Supplementary Note: Sequential side-chain replacements in a nanobody against a bacterial DsrE/DsrF-like family protein

The site studied here poses a mixed chemical problem. Its centre is greasy, built from aliphatic side chains and a cysteine, while its margins carry acidic residues, a histidine and loops rich in glycine. A binder must therefore bury nonpolar groups in the middle and still satisfy charge and hydrogen bonding around the edge. The target was a DsrE/DsrF-like family protein from bacteria, possibly one domain of a longer chain, and the binder was a nanobody. All structures and outcomes below were computed; none was measured in an assay.

Target sequence: MKVAYVISSDNSRTILRDMIVPQMEAEGHGADVLGMFFVFDNTYLLLKDTDLGERLQKLHDKTGMIILACDQCVFEREIQDKIIPGASIGCFPVLYGCLENAELDQVITL

Starting nanobody sequence: QVQLVESGGGLVQTGGSLRLSCAASGRTDDIYAMGWFRQAPGKEREFVSSIFVKAGRAFYANSVKGRFTISRDNAKNTVYLQMNSLKAEDTAVYYCAAVTKNPIYYFSPEEYDYWGQGTQVTVSS

This is the structural model for those sequences.
């Protein structure tokens, strides 16, 4: 099953850090994660030199998972130069464009 | 600088197959992704397929999915496009492209920094 995640709520950080990311690292998540789209304060999860940000970078390097950070959210927070290089910056039209050519089964909003 | 050279184009009948090659040279360590685009006469250049160099994850335009396969030989810095079940609509000049930063749109020609000269593929009945 091929999935994409939208990381949008306060609880998304805990789910991602404690459940999804460790499961993906252990190859036990059970789904092919095509992409993750980060909005609002969850864009801080993509900061360089943080535990979660560096783990997401490694997953991107290993699997080719798309990591997208909302451009308005990143610019408003002034972190566009501080996020991991594996993350692209854009909004919903960019997300739709990235998924258009993929065989995506589910989009799951967290 | 990166230089890209395509080969393998030609004339083939409908239902046939061709294998395109794109050899990269120069500063190839900087390549993030490579891909194939095509342009038919009177049309815009359109996305065909791409591959992340590191992860090997491939993407395909809906029009070619199931018929075309992109692959990469890291040792030779070469990508291949295996084109099966060719149709008249596949007739175009095929271009290899490369980008040295994580692209936002893998399917957009504007995201790619380096281009080959193109190789003609003609599919006839």
């Amino acid at each position: 099953m091929k999935v994409a995640y939208v990381i949008s709520s306060d609880n998304s950080r805990t789910i991602l850090r404690d459940m999804i990311v460790p499961q993906m690292e252990a190859e036990g998540h059970g789904a092919d994660v095509l992409g993750m789209f980060f909005v609002f304060d969850n864009t801080y999860l993509l900061l360089k030199d943080t535990d979660l940000g560096e783990r997401l970078q490694k997953l991107h390097d290993k699997t080719g998972m798309i990591i997208l950070a909302c451009d308005q959210c990143v610019f408003e927070r002034e972190i566009q130069d501080k996020i991991i290089p594996g993350a692209s910056i854009g909004c919903f039209p960019v997300l739709y464009g990235c998924l258009e050519n993929a065989e995506l089964d589910q989009v799951i909003t967290l | 600088q990166v230089q890209l050279v395509e080969s393998g184009g030609g004339l083939v009948q409908t239902g046939g197959s061709l294998r395109l090659s794109c050899a990269a040279s120069g500063r190839t360590d900087d390549i993030y992704a490579m891909g194939w685009f095509r342009q038919a006469p009177g049309k815009e250049r359109e996305f065909v397929s791409s591959i992340f160099v590191k992860a090997g994850r491939a993407f395909y335009a809906n029009s070619v999915k199931g018929r075309f396969t992109i692959s990469r030989d890291n040792a030779k810095n070469t990508v291949y496009l295996q084109m099966n079940s060719l149709k008249a609509e596949d007739t175009a000049v095929y271009y290899c492209a490369a980008v040295t930063k994580n692209p936002i749109y893998y399917f957009s020609p504007e995201e790619y920094d380096y281009w080959g000269q193109g190789t003609q593929v003609t599919v006839s009945s």

Residues are numbered sequentially along each chain, not by an antibody scheme. In the starting model, CDR1 contributed Tyr32, which hydrogen-bonded to target His60. In CDR2, Phe52 lay against target His60 and Gly64, Lys54 formed a salt bridge with target Asp61, Ala55 touched target Thr63, Arg57 formed a salt bridge with target Asp32, and Phe59 covered target Ile66. In CDR3, Asn102 and Pro103 bonded to the loop and strand around target Gly86 and Ser88, while Tyr105, Tyr106 and Phe107 covered target Val94, Ile66, Cys98 and Gly97. Each variant was compared with the reference, meaning the best design up to that point.

Variant 1. R57E, Y105K and Y106F were introduced together, and the variant was predicted to bind much more weakly; the reference stayed as it was. Arg57 had paired with target Asp32 and hydrogen-bonded to the backbone of target Thr63 and Gly64. Tyr105 had rested on target Val94, and Tyr106 on target Ile66 and Cys98. The model gave no reliable placement for the new side chains. Like charges on Glu57 and target Asp32 may have contributed, but the three replacements were not separated.

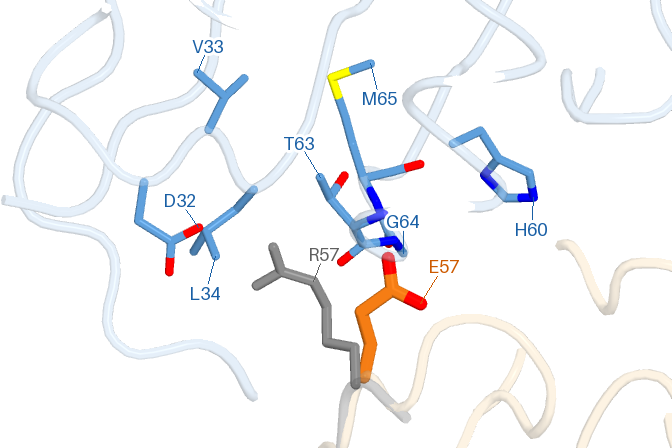
Close-up of R57E, laid onto the earlier design's pose, with the old side chain in gray, the new one in orange and target residues, including Asp32, Thr63 and Gly64, in blue. The close-ups each come from a single predicted structure, whose polar contacts are dashed; a bond that most other predictions lack is treated as absent in the text.

Variant 2. Y32S and A55G were combined. The pair was predicted to bind much more weakly than the reference, which was retained. Tyr32 in CDR1 had hydrogen-bonded to target His60, and Ala55 in CDR2 had touched target Thr63. Neither new residue could be placed with confidence. Both replacements removed side-chain bulk, including the whole aromatic ring at position 32, which may have left the edge of the site poorly covered. Their separate effects remained unknown.

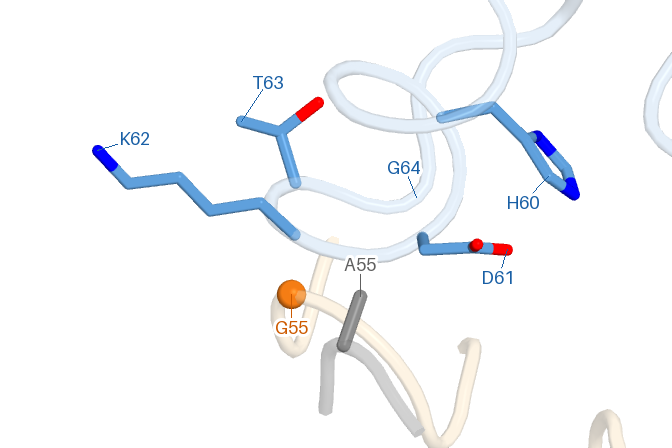
Close-up of A55G, with target residues His60, Asp61, Lys62, Thr63 and Gly64.

Variant 3. With A55N and N102K in place, binding was predicted to be much weaker, and neither replacement was carried forward. Ala55 had touched target Thr63. The side chain of Asn102, in CDR3, had hydrogen-bonded to target Ser88 and to the backbone of target Gly86. The variant had no dependable modelled pose, so its new contacts could not be read. A charged lysine may have suited the neutral Gly86 and Ser88 surface poorly, although A55N could equally have been responsible.

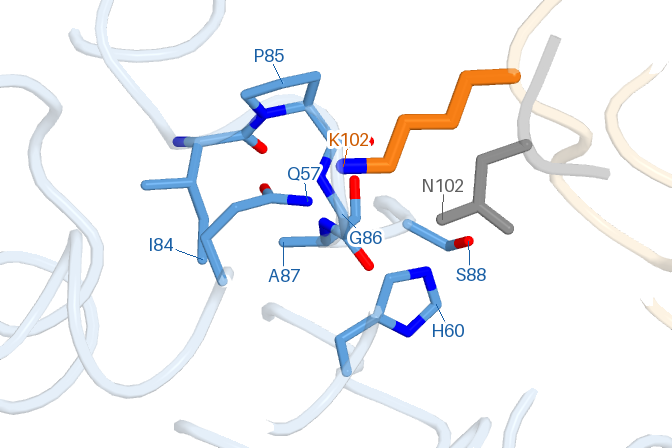
Close-up of N102K, laid onto the earlier design's pose, with target residues including His60, Pro85, Gly86 and Ser88.

Variant 4. N102P, Y105L and Y106W, all in CDR3, were made together. This variant was predicted to bind more tightly, and all three replacements entered the reference. Pro102 gave up the hydrogen bonds of Asn102 and lay against target His60. Leu105 kept the contact with target Val94. Trp106 kept target Ile66 and Cys98 and added Asn101 and Ala102, as might be expected of a larger aromatic side chain. Elsewhere, Arg57 gained a hydrogen bond to the backbone of target Val33 and a contact with Leu34. Phe59 moved from target Ile66 to Leu34, and Lys54 lost its contacts with Asp61. The gain belonged to the set, not to any one member.

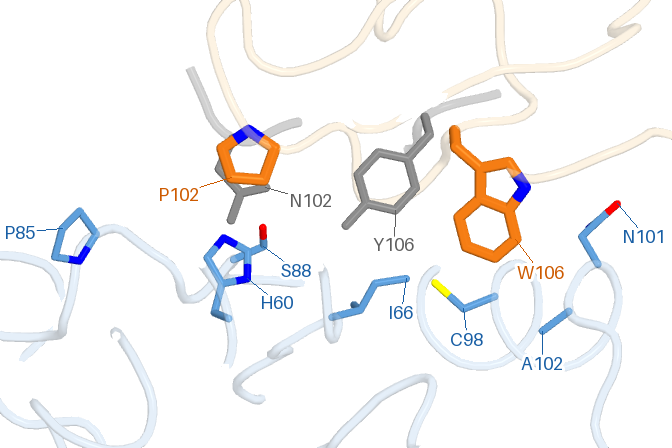
Close-up of Y106W and N102P, with target residues His60, Ile66, Pro85, Ser88, Cys98, Asn101 and Ala102.

Variant 5. I104V was a single replacement in CDR3. It was predicted to bind more tightly than the reference and was kept. Ile104 had touched target Ser88 and Val94; Val104 instead met target Ile66, Leu68, Val94 and Cys98. The shorter side chain probably fitted better among these nonpolar residues. Pro102 also gained a contact with target Gly86 and a hydrogen bond from its own backbone to target Ser88, and Leu105 reached target Cys98. Arg57 lost its contact with target Leu34.

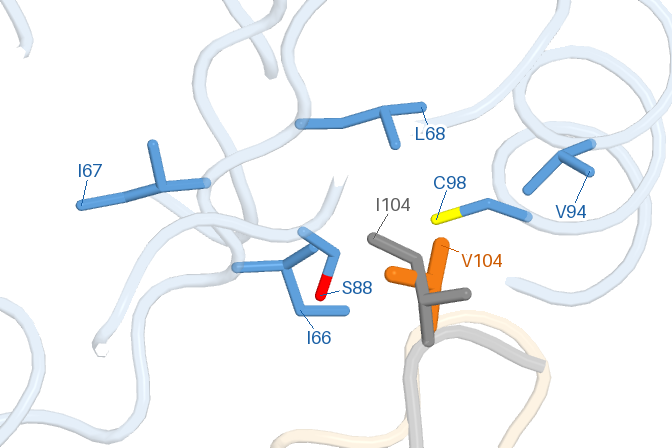
Close-up of I104V, with target residues Ile66, Ile67, Leu68, Ser88, Val94 and Cys98.

Variant 6. F52H, tested alone in CDR2, was predicted to bind much more weakly, so Phe52 stayed in the reference. Phe52 had covered target Gly64 and Ile66. No trustworthy position emerged for His52. Histidine is more polar than phenylalanine and may have been a poorer partner for target Ile66 in this particular background.

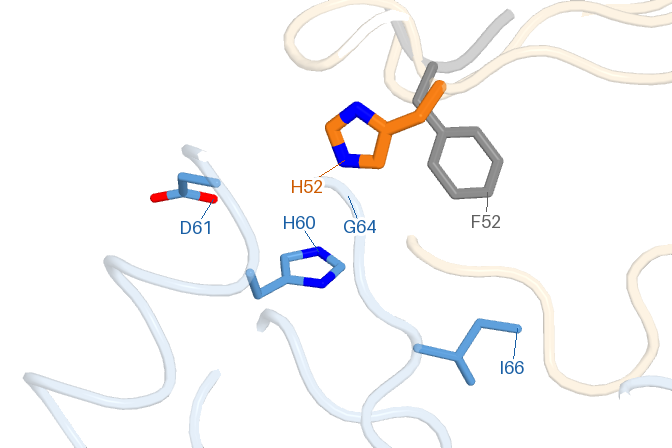
Close-up of F52H, with target residues His60, Asp61, Gly64 and Ile66.

Variant 7. R57K, P102E and F107L were tried as a group, and the prediction was much weaker binding; the reference did not change. Arg57 had formed the salt bridge with target Asp32 and hydrogen bonds to the backbone of target Val33 and Thr63. Pro102 had touched target His60 and Gly86, with a backbone hydrogen bond to Ser88, and Phe107 had covered target Gly97 and Asn101. The altered residues could not be located reliably. Lysine preserves the positive charge of arginine, so loss of charge at position 57 cannot be the explanation. The contacts did not show which replacement did the damage.

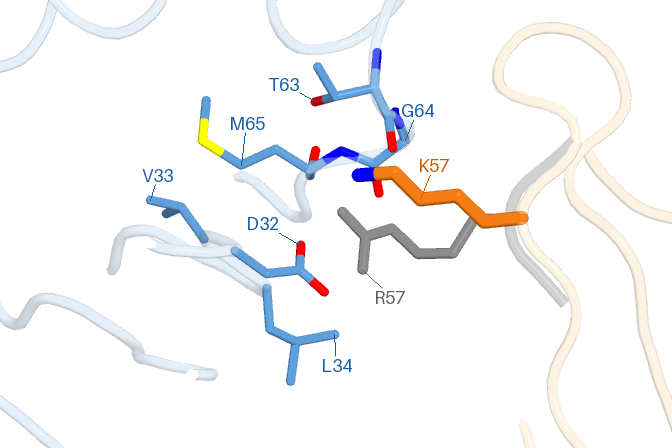
Close-up of R57K, laid onto the earlier design's pose, with target residues including Asp32, Val33, Thr63 and Gly64.

Variant 8. F52S was predicted to bind much more weakly than the reference and was not adopted. Phe52 had again supplied the contacts with target Gly64 and Ile66, and the model was unsure where the variant sat. Serine is small and polar, so it probably could not replace the nonpolar surface that phenylalanine offered to target Ile66.

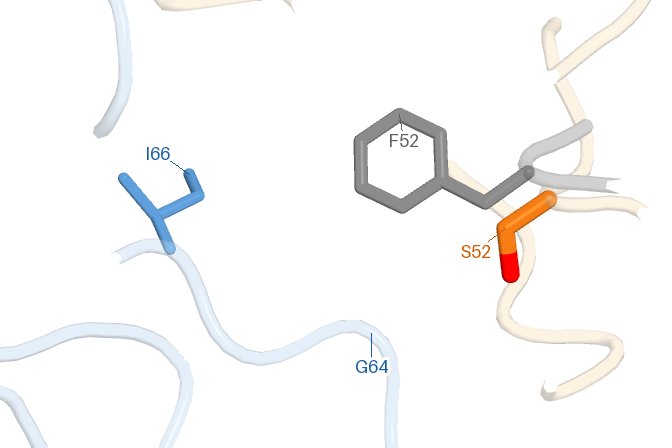
Close-up of F52S, with target residues Gly64 and Ile66.

Variant 9. F52H was made together with P103I. The pair was predicted to bind more tightly, and both replacements joined the reference. His52 kept the contact with target Gly64 but lost the one with Ile66. Pro103 had made no lasting contact with the target, and Ile103 made only marginal ones with target Ile66 and Ser88. Pro102 also lost target His60. The contacts therefore did not explain the improvement. F52H alone had fared much worse in the same reference, so the result depended on having P103I beside it.

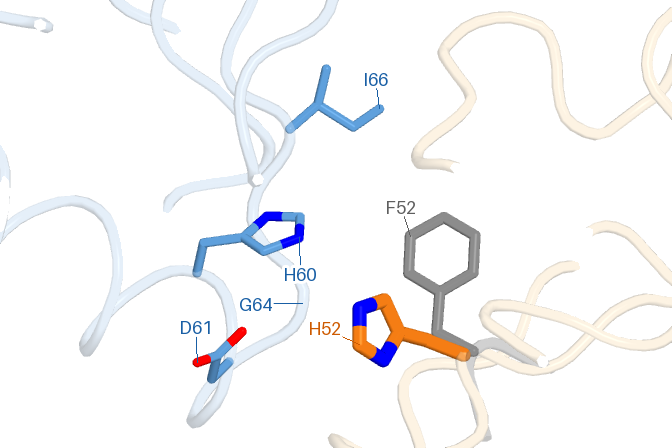
Close-up of F52H, with target residues His60, Asp61, Gly64 and Ile66.

Variant 10. H52Y and W106Y were introduced together and were predicted to bind much more weakly; His52 and Trp106 remained. Tyr52 touched target Gly64 and also regained Ile66. Tyr106, however, lost the broad contact of Trp106 with target Ile66, Cys98, Asn101 and Ala102, leaving a hydrogen bond to the backbone of Asn101. Phe59 lost target Leu34, and Leu105 lost Cys98. The smaller ring at position 106 probably covered less of the site, though H52Y was not tested separately.

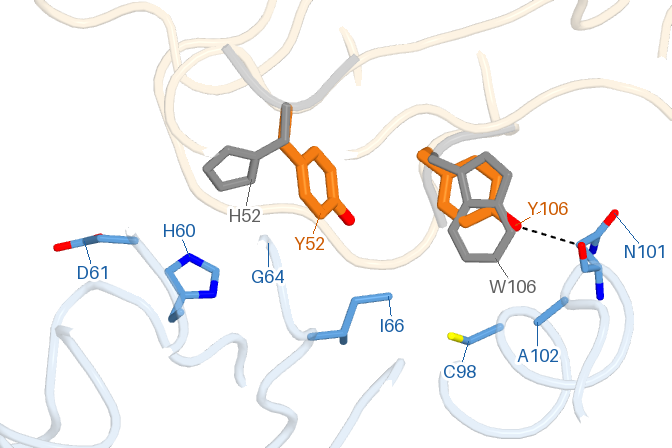
Close-up of W106Y and H52Y, with target residues His60, Asp61, Gly64, Ile66, Cys98, Asn101 and Ala102.

Variant 11. P102G, a lone replacement in CDR3, was predicted to bind much more weakly, and the reference kept Pro102. That proline had touched target Gly86 and made a backbone hydrogen bond to target Ser88. Gly102 had no well-defined modelled placement. Glycine lacks a side chain and is more flexible than proline, either of which may have cost the loop its hold here.

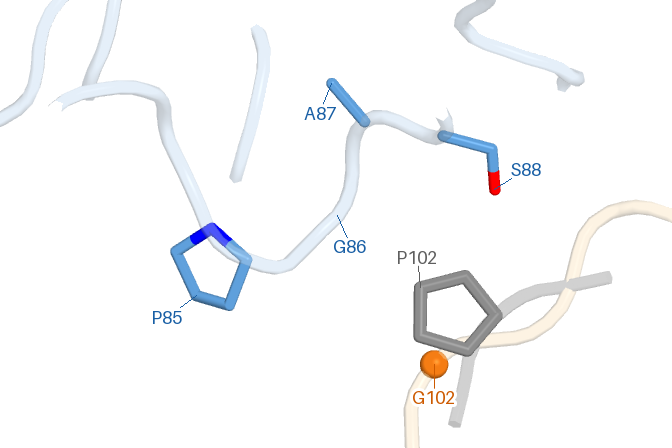
Close-up of P102G, with target residues Pro85, Gly86, Ala87 and Ser88.

Variant 12. L105F was also tested singly. It was predicted to bind much more weakly, and Leu105 was retained. Leu105 had nestled against target Val94, Gly97 and Cys98, whereas the model could not settle the phenylalanine variant. Both residues are nonpolar, so polarity does not account for the change; the larger aromatic ring may have been too bulky beside the other CDR3 side chains.

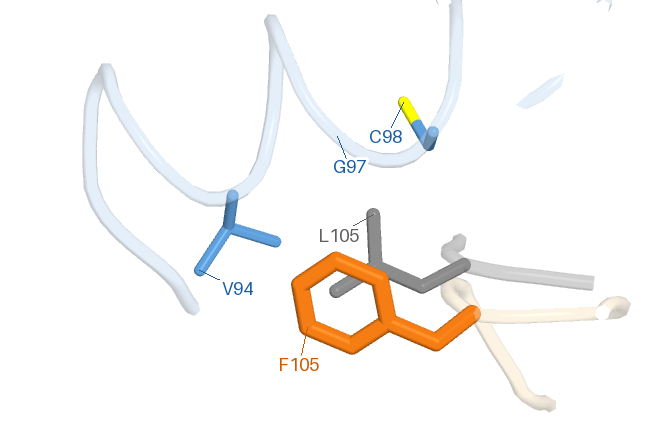
Close-up of L105F, with target residues Val94, Gly97 and Cys98.

Variant 13. Y32F was paired with P102H, and the combination was predicted to bind much more weakly. Neither was carried forward. Tyr32 had lain against target His60, while Pro102 had held target Gly86 and, through its backbone, Ser88. The resulting pose was too uncertain to show what replaced these contacts. Proline's rigidity was lost at position 102, which may have mattered, but this pair alone could not assign the effect.

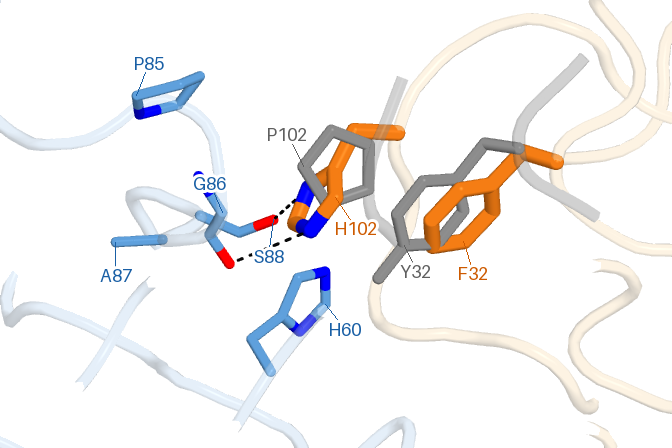
Close-up of P102H and Y32F, with target residues His60, Pro85, Gly86, Ala87 and Ser88.

Variant 14. A55S and I103V were made together, were predicted to bind more tightly, and both entered the reference. Ser55 preserved the contact with target Thr63 and added a side-chain hydrogen bond to the backbone of target Gly64. Val103, like Ile103, only grazed target Ile66 and Ser88. The small polar serine may have helped by gaining that bond, but the two replacements were never separated.

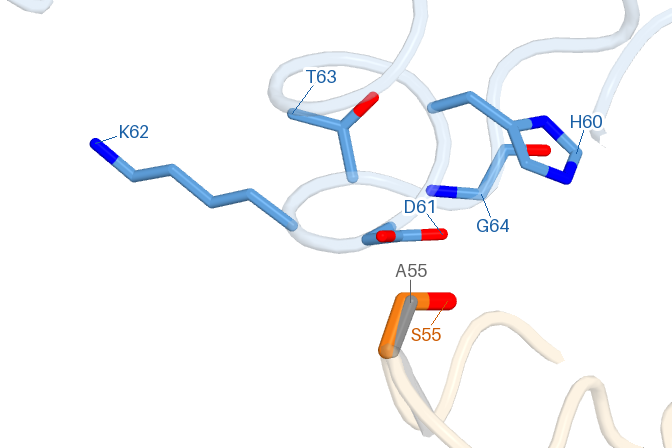
Close-up of A55S, with target residues His60, Asp61, Lys62, Thr63 and Gly64.

Variant 15. V104I restored the isoleucine of the starting design at this position. It was predicted to bind more weakly, a plain loss but not a large one, and Val104 stayed. Ile104 still met target Ile66, Leu68 and Val94, but touched Ser88 in place of Cys98. Leu105 lost Cys98 as well. As with the earlier I104V, the result was consistent with the shorter side chain fitting better.

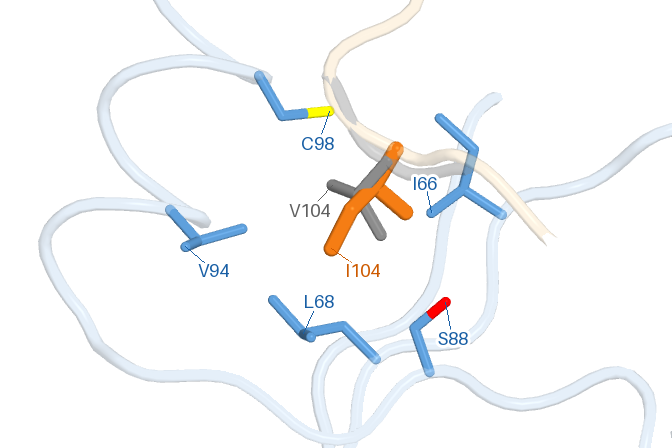
Close-up of V104I, with target residues Ile66, Leu68, Ser88, Val94 and Cys98.

Variant 16. Y32F, now on its own, left predicted binding essentially unchanged, and the reference kept Tyr32. The tyrosine had both hydrogen-bonded to target His60 and rested against it. Phe32 turned to target Pro85, while binder His52 took up a hydrogen bond and a contact with target His60. This substitution of one partner for another may explain why loss of the hydroxyl group cost so little.

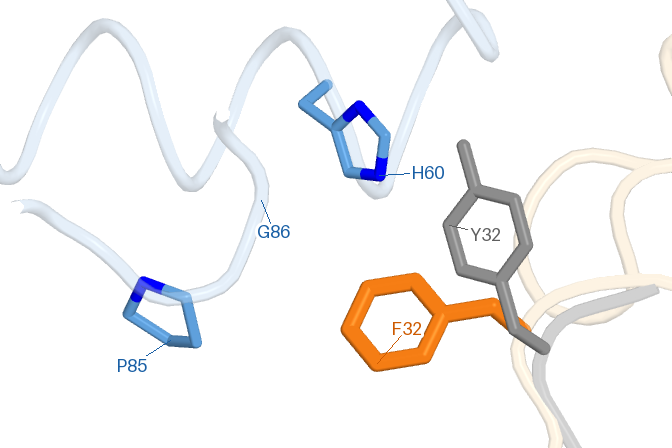
Close-up of Y32F, with target residues His60, Pro85 and Gly86.

Variant 17. H52T and V104W were combined and were predicted to bind much more weakly, so the reference was unaltered. His52 had touched target Asp61 and Gly64, and Val104 had filled the space among target Ile66, Leu68, Val94 and Cys98. No convincing pose was obtained for either new residue. Tryptophan is far larger than valine and may have been too big for this buried position, although H52T could have contributed.

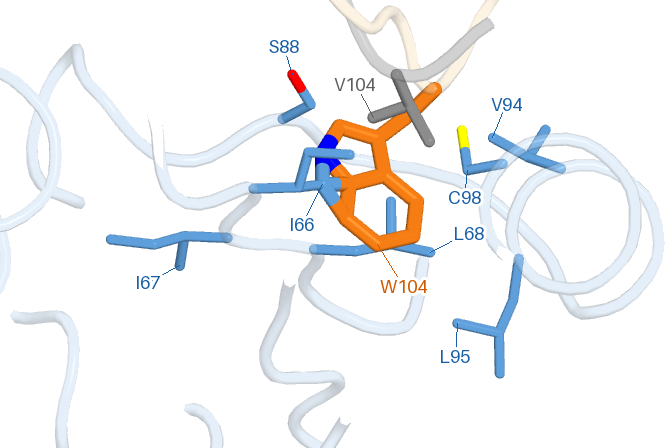
Close-up of V104W, with target residues including Ile66, Leu68, Val94 and Cys98.

Variant 18. F107Q, a single replacement near the end of the CDR3 contact region, was predicted to bind much more weakly. Phe107 was kept. It had covered target Gly97 and Asn101; Gln107 offered only a side-chain hydrogen bond to the backbone of Gly97. Leu105 also lost target Cys98, and Trp106 lost Ile66 and Ala102. One new hydrogen bond probably did not repay the loss of the nonpolar aromatic surface.

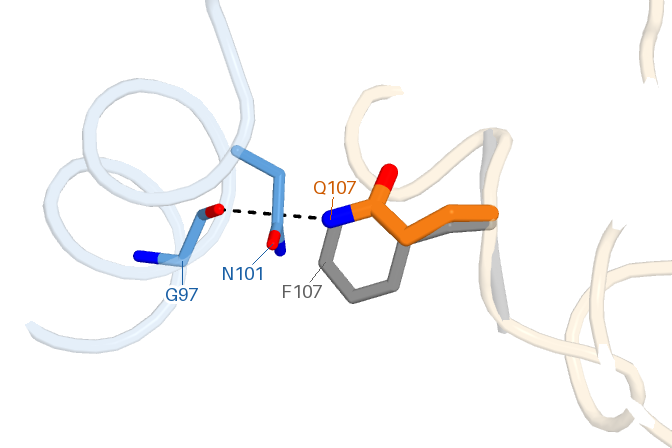
Close-up of F107Q, with target residues Gly97 and Asn101.

Variant 19. Y32F, P102L and V104N were made together, and binding was predicted to be much weaker; none was adopted. Phe32 lay against target His60, and Leu102 touched His60 and Gly86. Asn104 kept target Ile66 but lost Leu68, Val94 and Cys98, gaining hydrogen bonds to Ser88 and to the backbone of Ile67 and Gly86. The whole pose shifted: Lys54 lost its contact with target Asp61, Ser55 its hydrogen bond to Gly64, and Arg57 its contact with Gly64. Polar asparagine may have been ill suited to the greasy centre, but the effects of P102L and V104N were not separated.

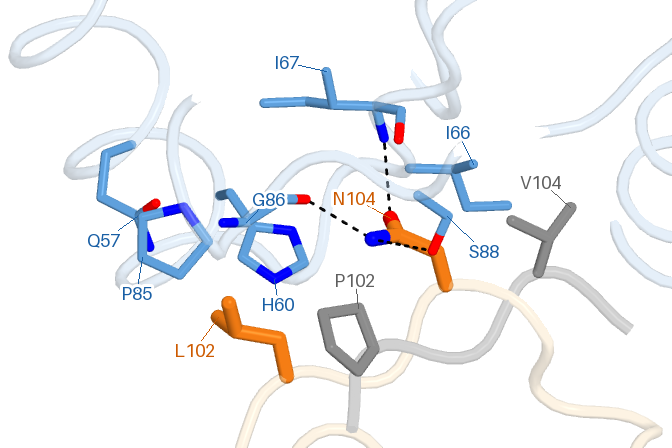
Close-up of V104N and P102L, with target residues including His60, Ile66, Ile67, Gly86 and Ser88.

The best design overall was therefore the reference established by variant 14. It was predicted to bind much more tightly than the starting nanobody, with a confidently modelled interface.

Final nanobody sequence: QVQLVESGGGLVQTGGSLRLSCAASGRTDDIYAMGWFRQAPGKEREFVSSIHVKSGRAFYANSVKGRFTISRDNAKNTVYLQMNSLKAEDTAVYYCAAVTKPVVLWFSPEEYDYWGQGTQVTVSS

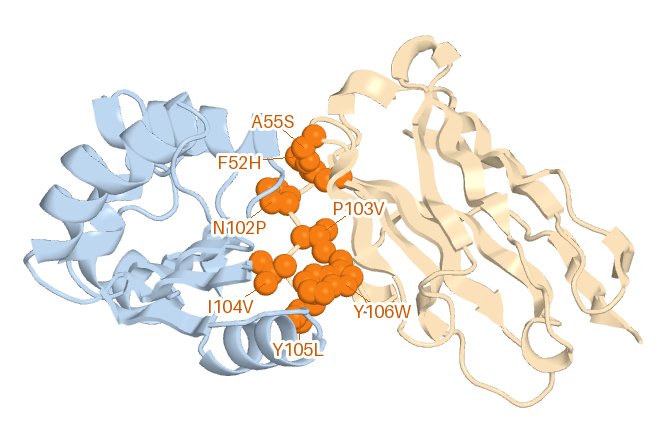
The whole final complex, with the target in pale blue, the binder in pale orange and the side chains that differ from the start shown as orange spheres.

What this target wants from a binder, as far as the predictions show, is a nonpolar CDR3 core framed by polar and charged CDR2 contacts. At position 104 they favored valine: isoleucine was weaker in both single comparisons, and the tryptophan and asparagine variants fared much worse, though alongside other replacements. Position 105 favored leucine over phenylalanine in a direct test. Position 106 appeared to favor tryptophan, whose wide surface reached target Ile66, Cys98, Asn101 and Ala102, but it was only ever changed in company. At position 107 the predictions favored phenylalanine, with glutamine clearly disfavored on its own.

Proline was the favored residue at position 102, against target Gly86. Glycine failed there alone, and glutamate, histidine and leucine fared poorly in combinations. Position 103 made little contact, yet its identity seemed to matter to its neighbors: histidine at position 52 was favored only once position 103 had also changed.

Around the rim, Arg57 served target Asp32 and nearby backbone, and both sets containing a replacement for it did much worse. A small serine at position 55 was favored, with the caveat that it arrived together with I103V. An aromatic residue at position 32 seemed sufficient, since phenylalanine matched tyrosine when tested alone. Lys54 with target Asp61, Lys65 with target Glu103, and Phe59 against target Leu34 completed the final model, but they were never varied, so their importance is untested.

The predictions advise against placing polar or oversized side chains in the center, loosening position 102, or trading broad nonpolar contact for a single hydrogen bond. They also advise testing replacements at positions 52 and 103 together, because the effect of one may depend on the other.